Biochemist: The target is a hypervirulence associated TUDOR domain-containing protein from Aureobasidium, possibly just one domain of it, and the binder is an antibody Fv.

Target: MPLVIPGMQSNGGDDKTSKWMDQLMGKKLGESNDNVTFAKKDLPQQHRVVKGDSMMTMDHNPDRLNIHVGDDGTVHKVTHG

Starting Fv: VH: EVQLVESGGGLVQPGGSLRLSCAASGFTSSHRQMHWVRQAPGKGLEWVAYINKDLKLKSYADSVKGRFTISADTSKNTAYLQMNSLRAEDTAVYYCARVGVYSGVSLAYWGQGTLVTVSS VL: DIQMTQSPSSLSASVGDRVTITCRASQSSDYYLAWYQQKPGKAPKLLIYSATTLQSGVPSRFSGSRSGTDFTLTISSLQPEDFATYYCQQLSGNSVTFGQGTKVEIK

Predicted complex (target, then binder):
């Protein structure tokens, strides 16, 4: 069973990640907002974009938003760390 | 369990107004991104409107621009469709719908619909 | 705005048949395409998103494909529960457009 099932109640521990998943998943990053694009200017100051299977650094920053994009630029995973 | 429940449909005369509500429950985030889609009796699906409240983004089908207003109250997990200057061709079942986490930008969750009848 | 021309508008088929439904977009561009199934009196159900990706819980007899501006939904072996109306949907910057629908009826 996948751990992330839409409709499961959150106990608050993943609220900030869940809000960003809601806004970013399935969209591309771009210059303006629309139905399928999220504007880069609206991302939090502490973020990074992770492409493909690139290794992330081993440092841990709980406030940093990690935005994982596929080859076509579509966001498929959002984490903090 | 995830649920979307529409309400506020009914019979109204041409030129009248109605306000539809879409109450969401079981989602991990507030009702910040949602769509309204309608279906006239015996006809196909027609998209009506979209809102992303956090981005202050609203979008409407040409057929309803200037007459309908979409809004959301995230504290109540509810989205609204204010329908003004109603016409006979607005008669339809109105669905609210929302993207899923893993469905891209496609509508994984739908309510049961609420019927709006615009008739003299 | 992108128009979606869905064909056929209806078809008759028997259980076990291979069924193919096509949507053609009016423009070549990046857009997101989904397929929905709707039974009478019920809300639509998402089958396929991003043109080819099967939604969780949807049987593997359903598949989607793309060739340029042509998008195809295939049911490899029609089952009794598959008699329904099918819609394609595109999503682009400021608009969402459904195809006209294809009613799949028992022969």
């Amino acid at each position: 069973m996948p751990l992330v099932i839409p409709g499961m109640q959150s106990n608050g521990g993943d609220d900030k990640t869940s809000k960003w998943m809601d806004q970013l998943m399935g969209k591309k990053l771009g210059e303006s907002n629309d139905n399928v694009t999220f504007a880069k200017k609206d991302l939090p100051q502490q973020h990074r974009v992770v492409k493909g299977d690139s290794m992330m650094t081993m440092d841990h920053n709980p406030d940093r938003l990690n935005i994982h994009v596929g080859d076509d630029g579509t966001v498929h995973k959002v984490t903090h760390g | 369990e995830v649920q979307l429940v529409e309400s506020g449909g009914g019979l109204v005369q041409p030129g009248g107004s109605l306000r539809l509500s879409c109450a969401a429950s079981g989602f991990t985030s507030s009702h910040r991104q949602m769509h309204w889609v309608r279906q006239a009796p015996g006809k196909g699906l027609e998209w009506v409107a979209y809102i992303n409240k956090d981005l202050k983004l609203k979008s409407y089908a040409d057929s309803v621009k200037g007459r309908f207003t979409i809004s959301a109250d995230t504290s109540k997990n509810t989205a609204y469709l204010q329908m003004n200057s109603l016409r006979a061709e607005d008669t339809a079942v109105y669905y609210c719908a929302r993207v899923g986490v893993y469905s891209g930008v496609s509508l994984a969750y739908w309510g049961q619909g609420t019927l709006v009848t615009v008739s003299s | 705005d992108i128009q979606m021309t869905q064909s056929p508008s209806s078809l008759s088929a028997s259980v076990g048949d291979r069924v193919t439904i096509t949507c053609r977009a009016s423009q070549s561009s990046d857009y997101y395409l989904a397929w929905y199934q709707q039974k009478p009196g019920k809300a639509p159900k998402l089958l396929i998103y991003s043109a080819t990706t099967l939604q969780s819980g949807v049987p593997s007899r359903f598949s989607g494909s793309r060739s340029g501006t042509d998008f195809t939904l295939t049911i490899s072996s029609l089952q009794p529960e598959d008699f329904a109306t099918y819609y394609c949907q595109q999503l682009s910057g400021n608009s969402v457009t459904f195809g006209q629908g294809t009613k799949v009826e028992i022969k």

Where does the antibody sit?

Structural biologist: It covers the target's helical Asp22 and Gln23, Met25 in a loop, Lys27, Lys28 and Phe38 in strands, and the loop from Asn33 to Val36. Every structure and binding verdict here comes from computation, not experiment. HC and LC mark the antibody's heavy and light chains, each numbered sequentially; residues without a chain label are the target's. Each trial is compared with the template, the best design so far.

Biochemist: LC Tyr32, in CDR-L1, packs against Val36. What does LC Y32L do to binding?

Structural biologist: It weakens predicted binding, and the pose becomes uncertain. Leucine is hydrophobic but branched, and may fit Val36 less well than a flat ring.

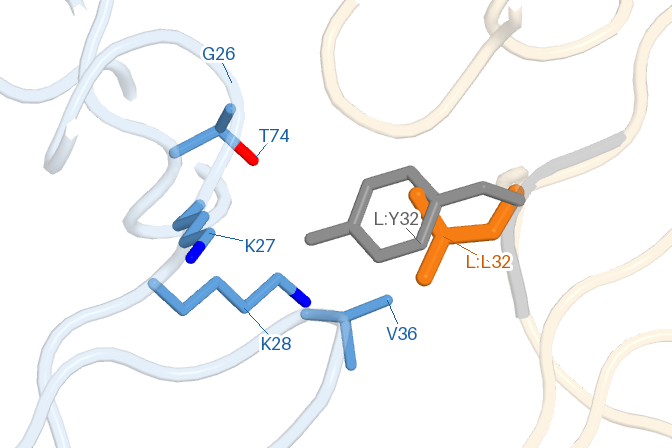
LC Y32L laid onto the template's pose near Val36, with the old side chain gray, the new one orange and target residues blue. Dashes in these pictures mark polar contacts in a single prediction; a bond that most other predictions lack is treated as absent in the text.

Biochemist: HC Gly26, in CDR-H1, grazes Met8. What's the likely effect of HC G26R?

Structural biologist: Likely no real change. The arginine finds no lasting partner, so this position seems peripheral. The template stays.

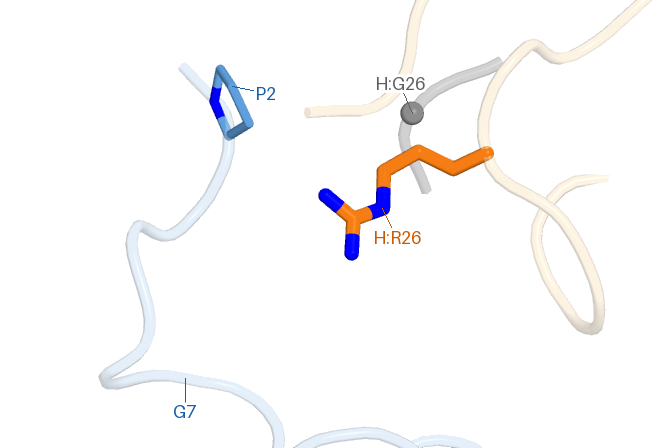
HC G26R with the target's Pro2 and Gly7.

Biochemist: HC Gly104, in CDR-H3, brushes Met25 and Gly26. Is the HC G104E variant a weaker or stronger partner?

Structural biologist: Weaker, it appears, with no reliable placement. Glycine may allow a close approach or a loop shape that glutamate cannot.

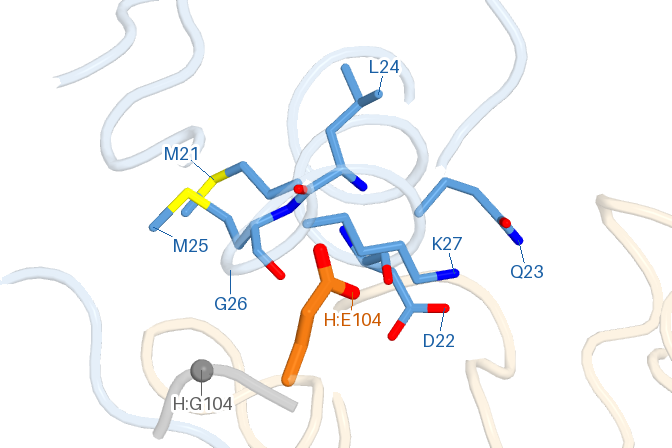
HC G104E laid onto the template's pose, beside target residues Met21 to Lys27.

Biochemist: Back to LC Tyr32, against Val36. Is LC Y32H expected to enhance or reduce affinity?

Structural biologist: It is expected to enhance it, and becomes the template. Histidine still packs on Val36. Given the leucine result, a flat ring seems useful, though the contacts don't explain why the smaller ring is preferred.

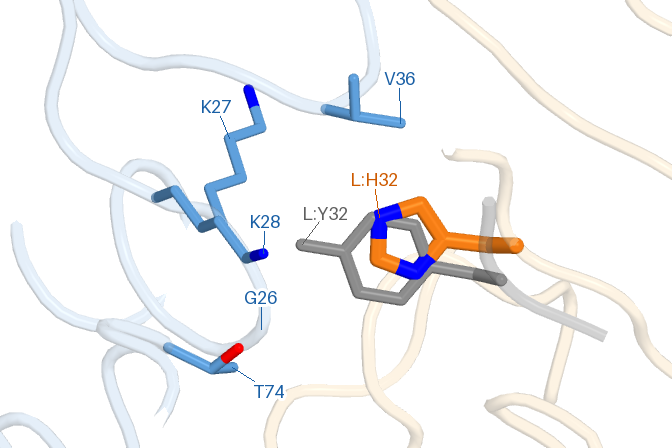
LC Y32H with the target's Val36, Lys28 and Thr74.

Biochemist: In CDR-L3, LC Leu91 packs on Asn35 and Val36, and LC Gly93 hydrogen-bonds to Asn35 through its backbone. What do LC L91V and LC G93D together do?

Structural biologist: They weaken predicted binding and leave the pose unsettled. The new aspartate might repel Asp34, but either edit could be responsible.

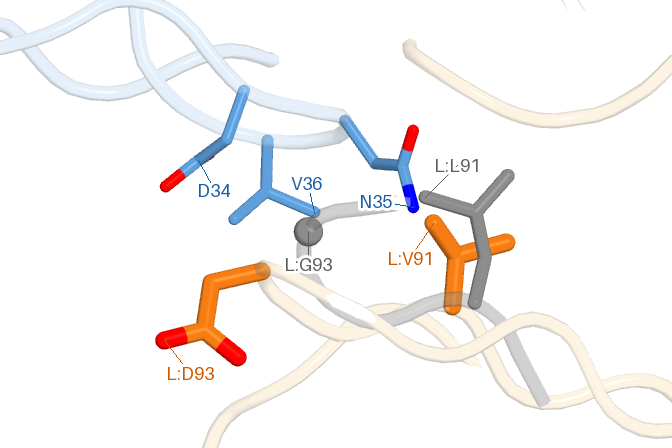
LC L91V and LC G93D with the target's Asp34, Asn35 and Val36.

Biochemist: What's the likely effect of HC G104R, replacing the glycine that skims Met25 and Gly26?

Structural biologist: Likely a large loss, with no dependable pose. Both charges now fare badly here, which suggests a problem of room or backbone shape.

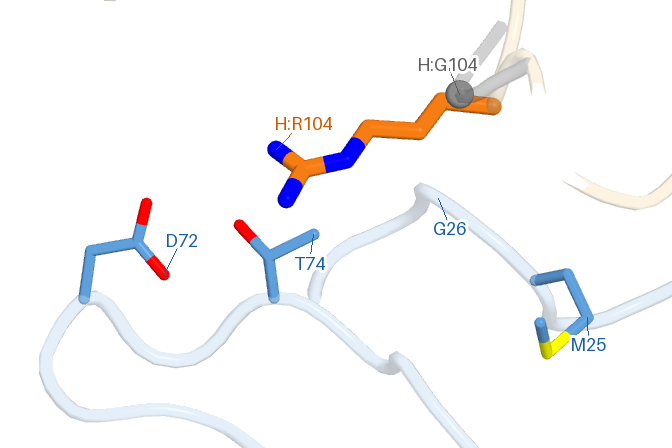
HC G104R with the target's Met25, Gly26, Asp72 and Thr74.

Biochemist: HC Tyr50, in CDR-H2, rests against Asn35. Does HC Y50H make a weaker or stronger partner?

Structural biologist: Apparently neither. Histidine hydrogen-bonds to Asn35, perhaps an even trade for the packing. The template keeps tyrosine.

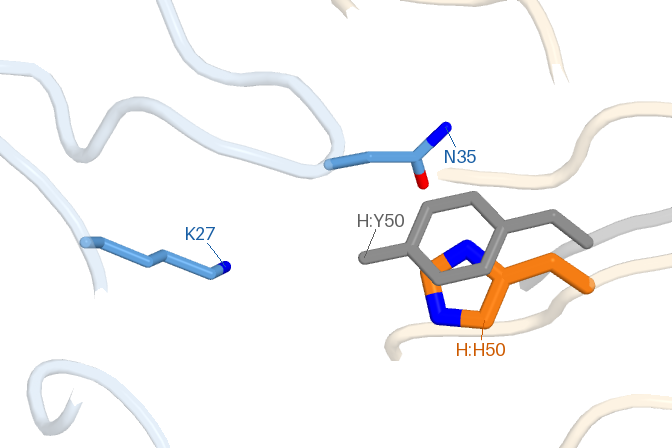
HC Y50H with the target's Lys27 and Asn35.

Biochemist: HC Lys58, in CDR-H2, has no steady target contact, while LC Leu91 packs on Asn35 and Val36. Is HC K58I with LC L91S expected to raise or lower affinity?

Structural biologist: It is expected to raise it, and both edits enter the template. HC Ile58 also lacks a steady contact, and LC Ser91 only grazes Asn35 and Val36. HC His31 gains packing on Lys19, while HC Gln33 loses its hydrogen bond to the Asp22 backbone. Serine may relieve crowding, but neither edit can be credited alone.

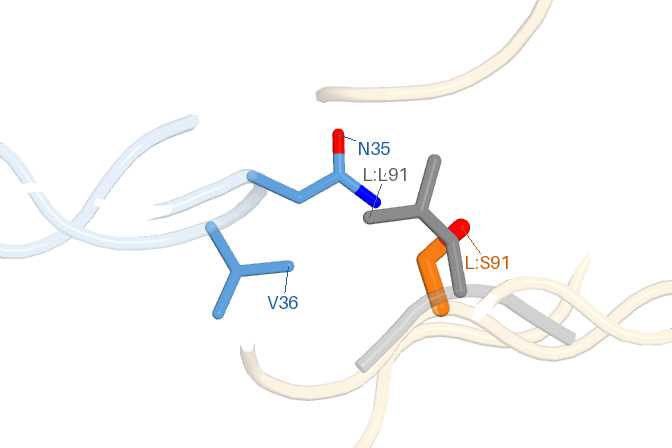
LC L91S with the target's Asn35 and Val36.

Biochemist: HC Asn52, in CDR-H2, hydrogen-bonds to Gln23, and HC Gly104 lies lightly against Met25 and Gly26. What do HC N52Y and HC G104W do?

Structural biologist: They greatly weaken predicted binding, and no clear pose emerges. Either bulky ring could obstruct the approach.

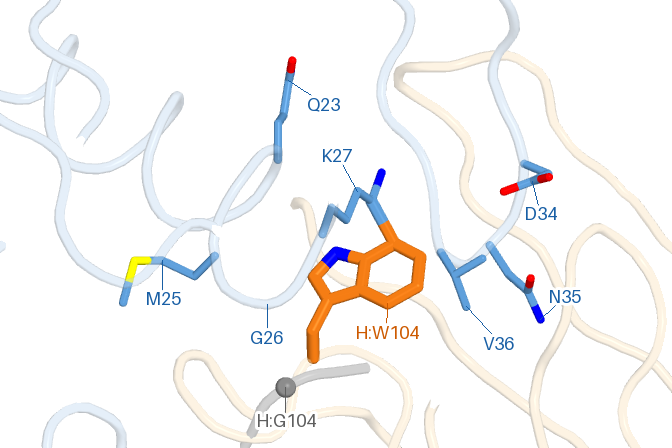
HC G104W with target residues including Met25, Gly26 and Val36.

Biochemist: What's the likely effect of HC N52R alone, replacing that partner of Gln23?

Structural biologist: Likely a large loss. Arginine packs on Gln23 without the hydrogen bond and brings positive charge close to Lys27, both plausible costs. HC Gln33 gains a hydrogen bond to Lys27, but HC His31 leaves Lys19.

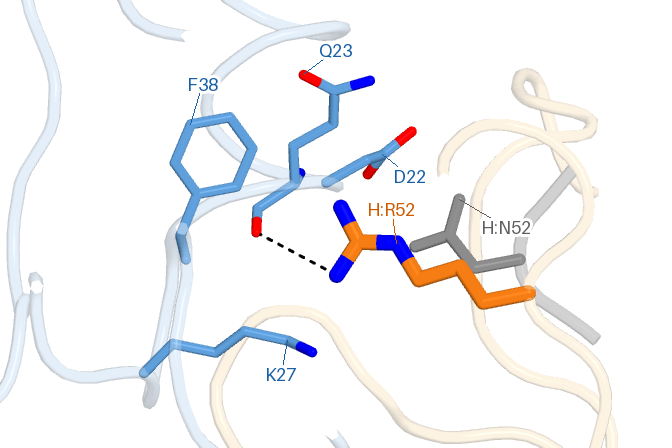
HC N52R with the target's Asp22, Gln23, Lys27 and Phe38.

Biochemist: HC Leu55, in CDR-H2, packs on Gln23, Asn33 and Phe38, and HC Gly104 brushes Met25 and Gly26. Is HC L55Y with HC G104E weaker or stronger?

Structural biologist: Much weaker, it appears, and the placement is uncertain. The glutamate was already unfavorable alone, so the tyrosine's share is unclear.

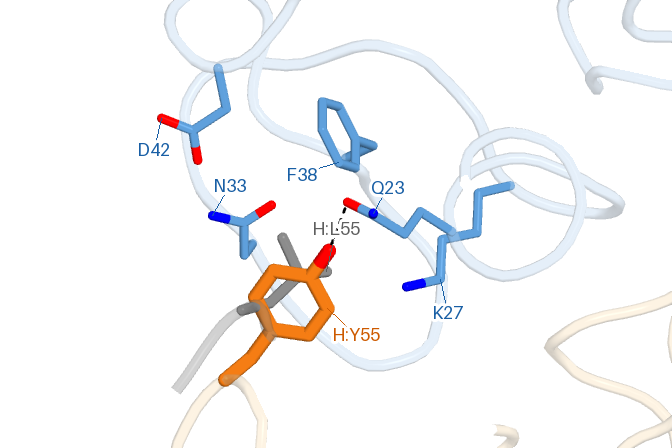
HC L55Y with the target's Gln23, Lys27, Asn33 and Phe38.

Biochemist: In the template, HC Ser29 of CDR-H1 hydrogen-bonds to Asp22. Should HC S29L enhance or reduce affinity?

Structural biologist: It is expected to reduce it. Leucine makes no lasting contact, and HC Val101 loses its packing on Met21. The serine hydroxyl probably helps hold the helix.

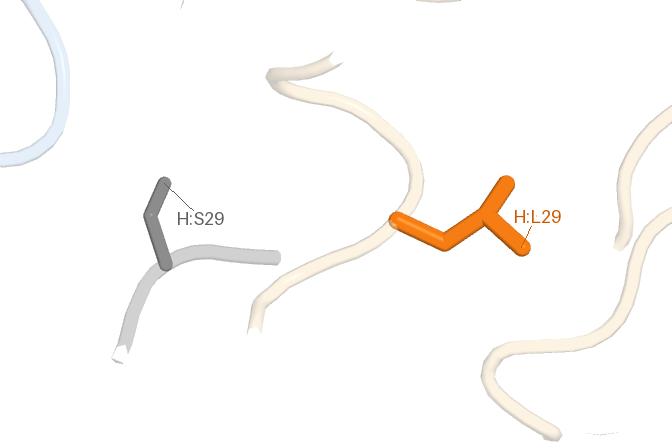
HC S29L, with the template laid onto the new pose and no target residue near enough to draw.

Biochemist: HC Tyr102, in CDR-H3, packs on Met25, and LC Asp30, in CDR-L1, forms a salt bridge with Lys28. What do HC Y102V and LC D30Y do?

Structural biologist: They weaken predicted binding. Neither new residue holds a contact, the pose shifts, HC Val101 leaves Met25 and HC His31 leaves Lys19. Losing either the aromatic packing or the charge pair could explain it.

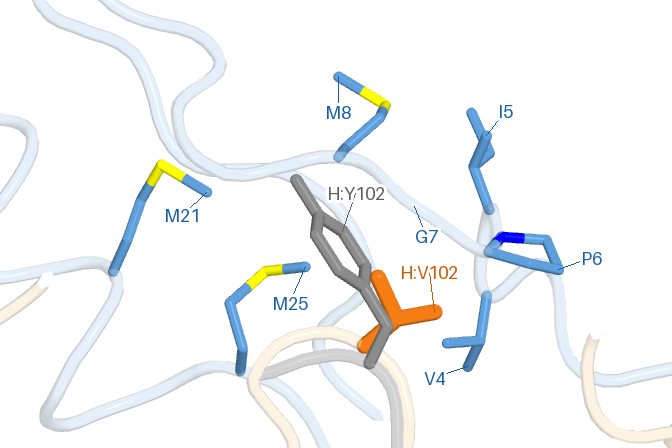
HC Y102V with the target's Met21, Met25 and Val4 to Met8.

Biochemist: HC Leu55 sits against Gln23, Asn33 and Phe38, and LC Asn94, in CDR-L3, grazes Asp34 and Asn35. What's the likely effect of HC L55F with LC N94K?

Structural biologist: Likely a large loss. The antibody moves, with the phenylalanine on Ile5 and Asn35 and the lysine brushing Leu3. HC His31, HC Val101 and HC Val105 lose Lys19, Met21 and Val36, respectively. A ring may not fit the leucine's niche, though the lysine could also be responsible.

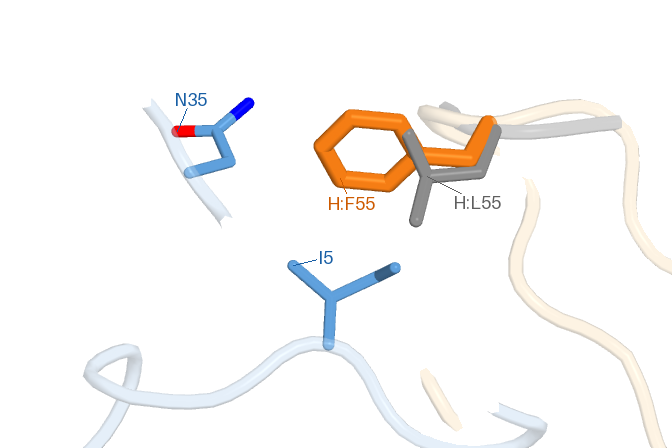
HC L55F with the target's Ile5 and Asn35, the template laid onto the new pose.

Biochemist: HC Val101, in CDR-H3, packs on Met21 and Met25, while LC Ser91 just reaches Asn35 and Val36. Is HC V101F with LC S91A weaker or stronger?

Structural biologist: Weaker, it appears. Phenylalanine keeps only Met21, alanine retains the light contacts, and the pose shifts, with HC His31 leaving Lys19. Added bulk or the missing hydroxyl may be the cause.

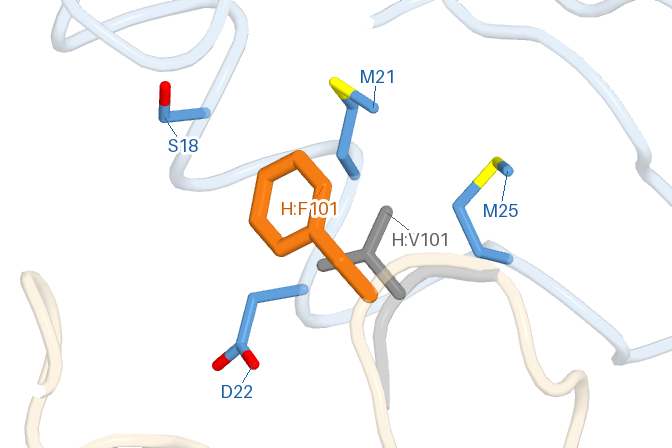
HC V101F with the target's Ser18, Met21, Asp22 and Met25.

Biochemist: HC Ser29 hydrogen-bonds to Asp22, and LC Ser91 grazes Asn35 and Val36. Is HC S29A with LC S91G expected to enhance or reduce affinity?

Structural biologist: It is expected to reduce it sharply, leaving no trustworthy pose. Alanine cannot make the serine's hydrogen bond, and glycine may loosen CDR-L3; their effects can't be separated.

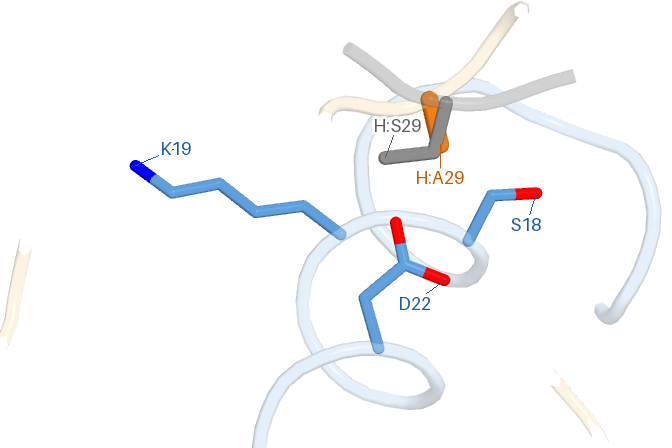
HC S29A with the target's Ser18, Lys19 and Asp22.

Biochemist: HC Asp54, in CDR-H2, hydrogen-bonds to Gln23, and LC Gly93 makes a backbone hydrogen bond with Asn35. What do HC D54R and LC G93K do?

Structural biologist: They greatly strengthen predicted binding, and both join the template. The arginine forms a salt bridge with Asp22 and packs along Lys19, Asp22 and Gln23. The lysine packs on Asp34, and the LC Ser92 backbone now bonds to Asn35. HC Leu55 trades Asn33 for Lys27, while HC His31 loses Lys19 and HC Val101 loses Met21. Each new positive charge meets an aspartate, a plausible reason, though neither edit is isolated.

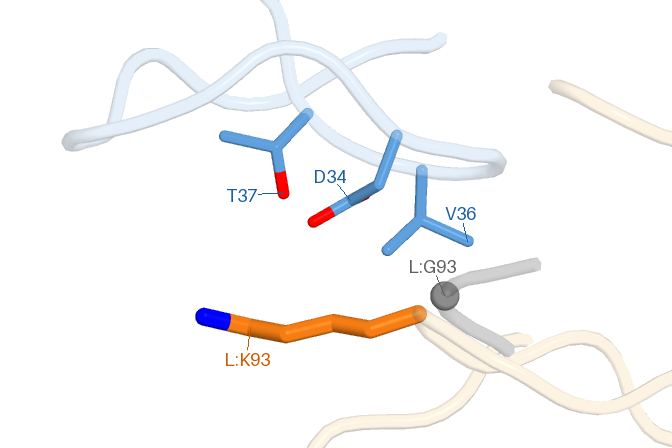
LC G93K with the target's Asp34, Val36 and Thr37.

Biochemist: Which design is best overall?

Structural biologist: That one, carrying HC D54R and K58I with LC Y32H, L91S and G93K. Its modelled interface is confident, and its predicted binding is far better than the start's.

Final Fv: VH: EVQLVESGGGLVQPGGSLRLSCAASGFTSSHRQMHWVRQAPGKGLEWVAYINKRLKLISYADSVKGRFTISADTSKNTAYLQMNSLRAEDTAVYYCARVGVYSGVSLAYWGQGTLVTVSS VL: DIQMTQSPSSLSASVGDRVTITCRASQSSDYHLAWYQQKPGKAPKLLIYSATTLQSGVPSRFSGSRSGTDFTLTISSLQPEDFATYYCQQSSKNSVTFGQGTKVEIK

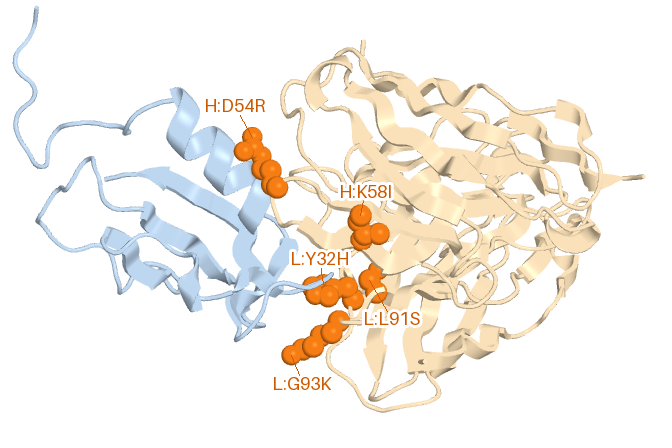
The final complex, with the target pale blue, the binder pale orange and side chains that differ from the start as orange spheres.

Biochemist: So what does this target want from a binder?

Structural biologist: The predictions favor polar and positive groups around Asp22: a hydroxyl at HC Ser29, HC Arg54 for the salt bridge, and HC Arg32 bonding to the backbone of Asp22 and Met25. Hydrophobic packing comes from HC Val101 and HC Tyr102 on Met25, HC Leu55 on Phe38, and HC Val105 on Val36, where LC His32 adds a small flat ring. Asn35 takes hydrogen bonds from HC Gln33 and the LC Ser92 backbone, plus a ring at HC 50. HC Leu57 and LC Lys93 cover Asp34, with a small serine nearby at LC 91.

The predictions disfavor replacing HC Gly104 with long side chains, placing arginine at HC 52 near Lys27, and putting leucine at HC 29 or LC 32. Larger rings at HC 55 and HC 101 and aspartate at LC 93 are also suspect, though they appear only in paired edits.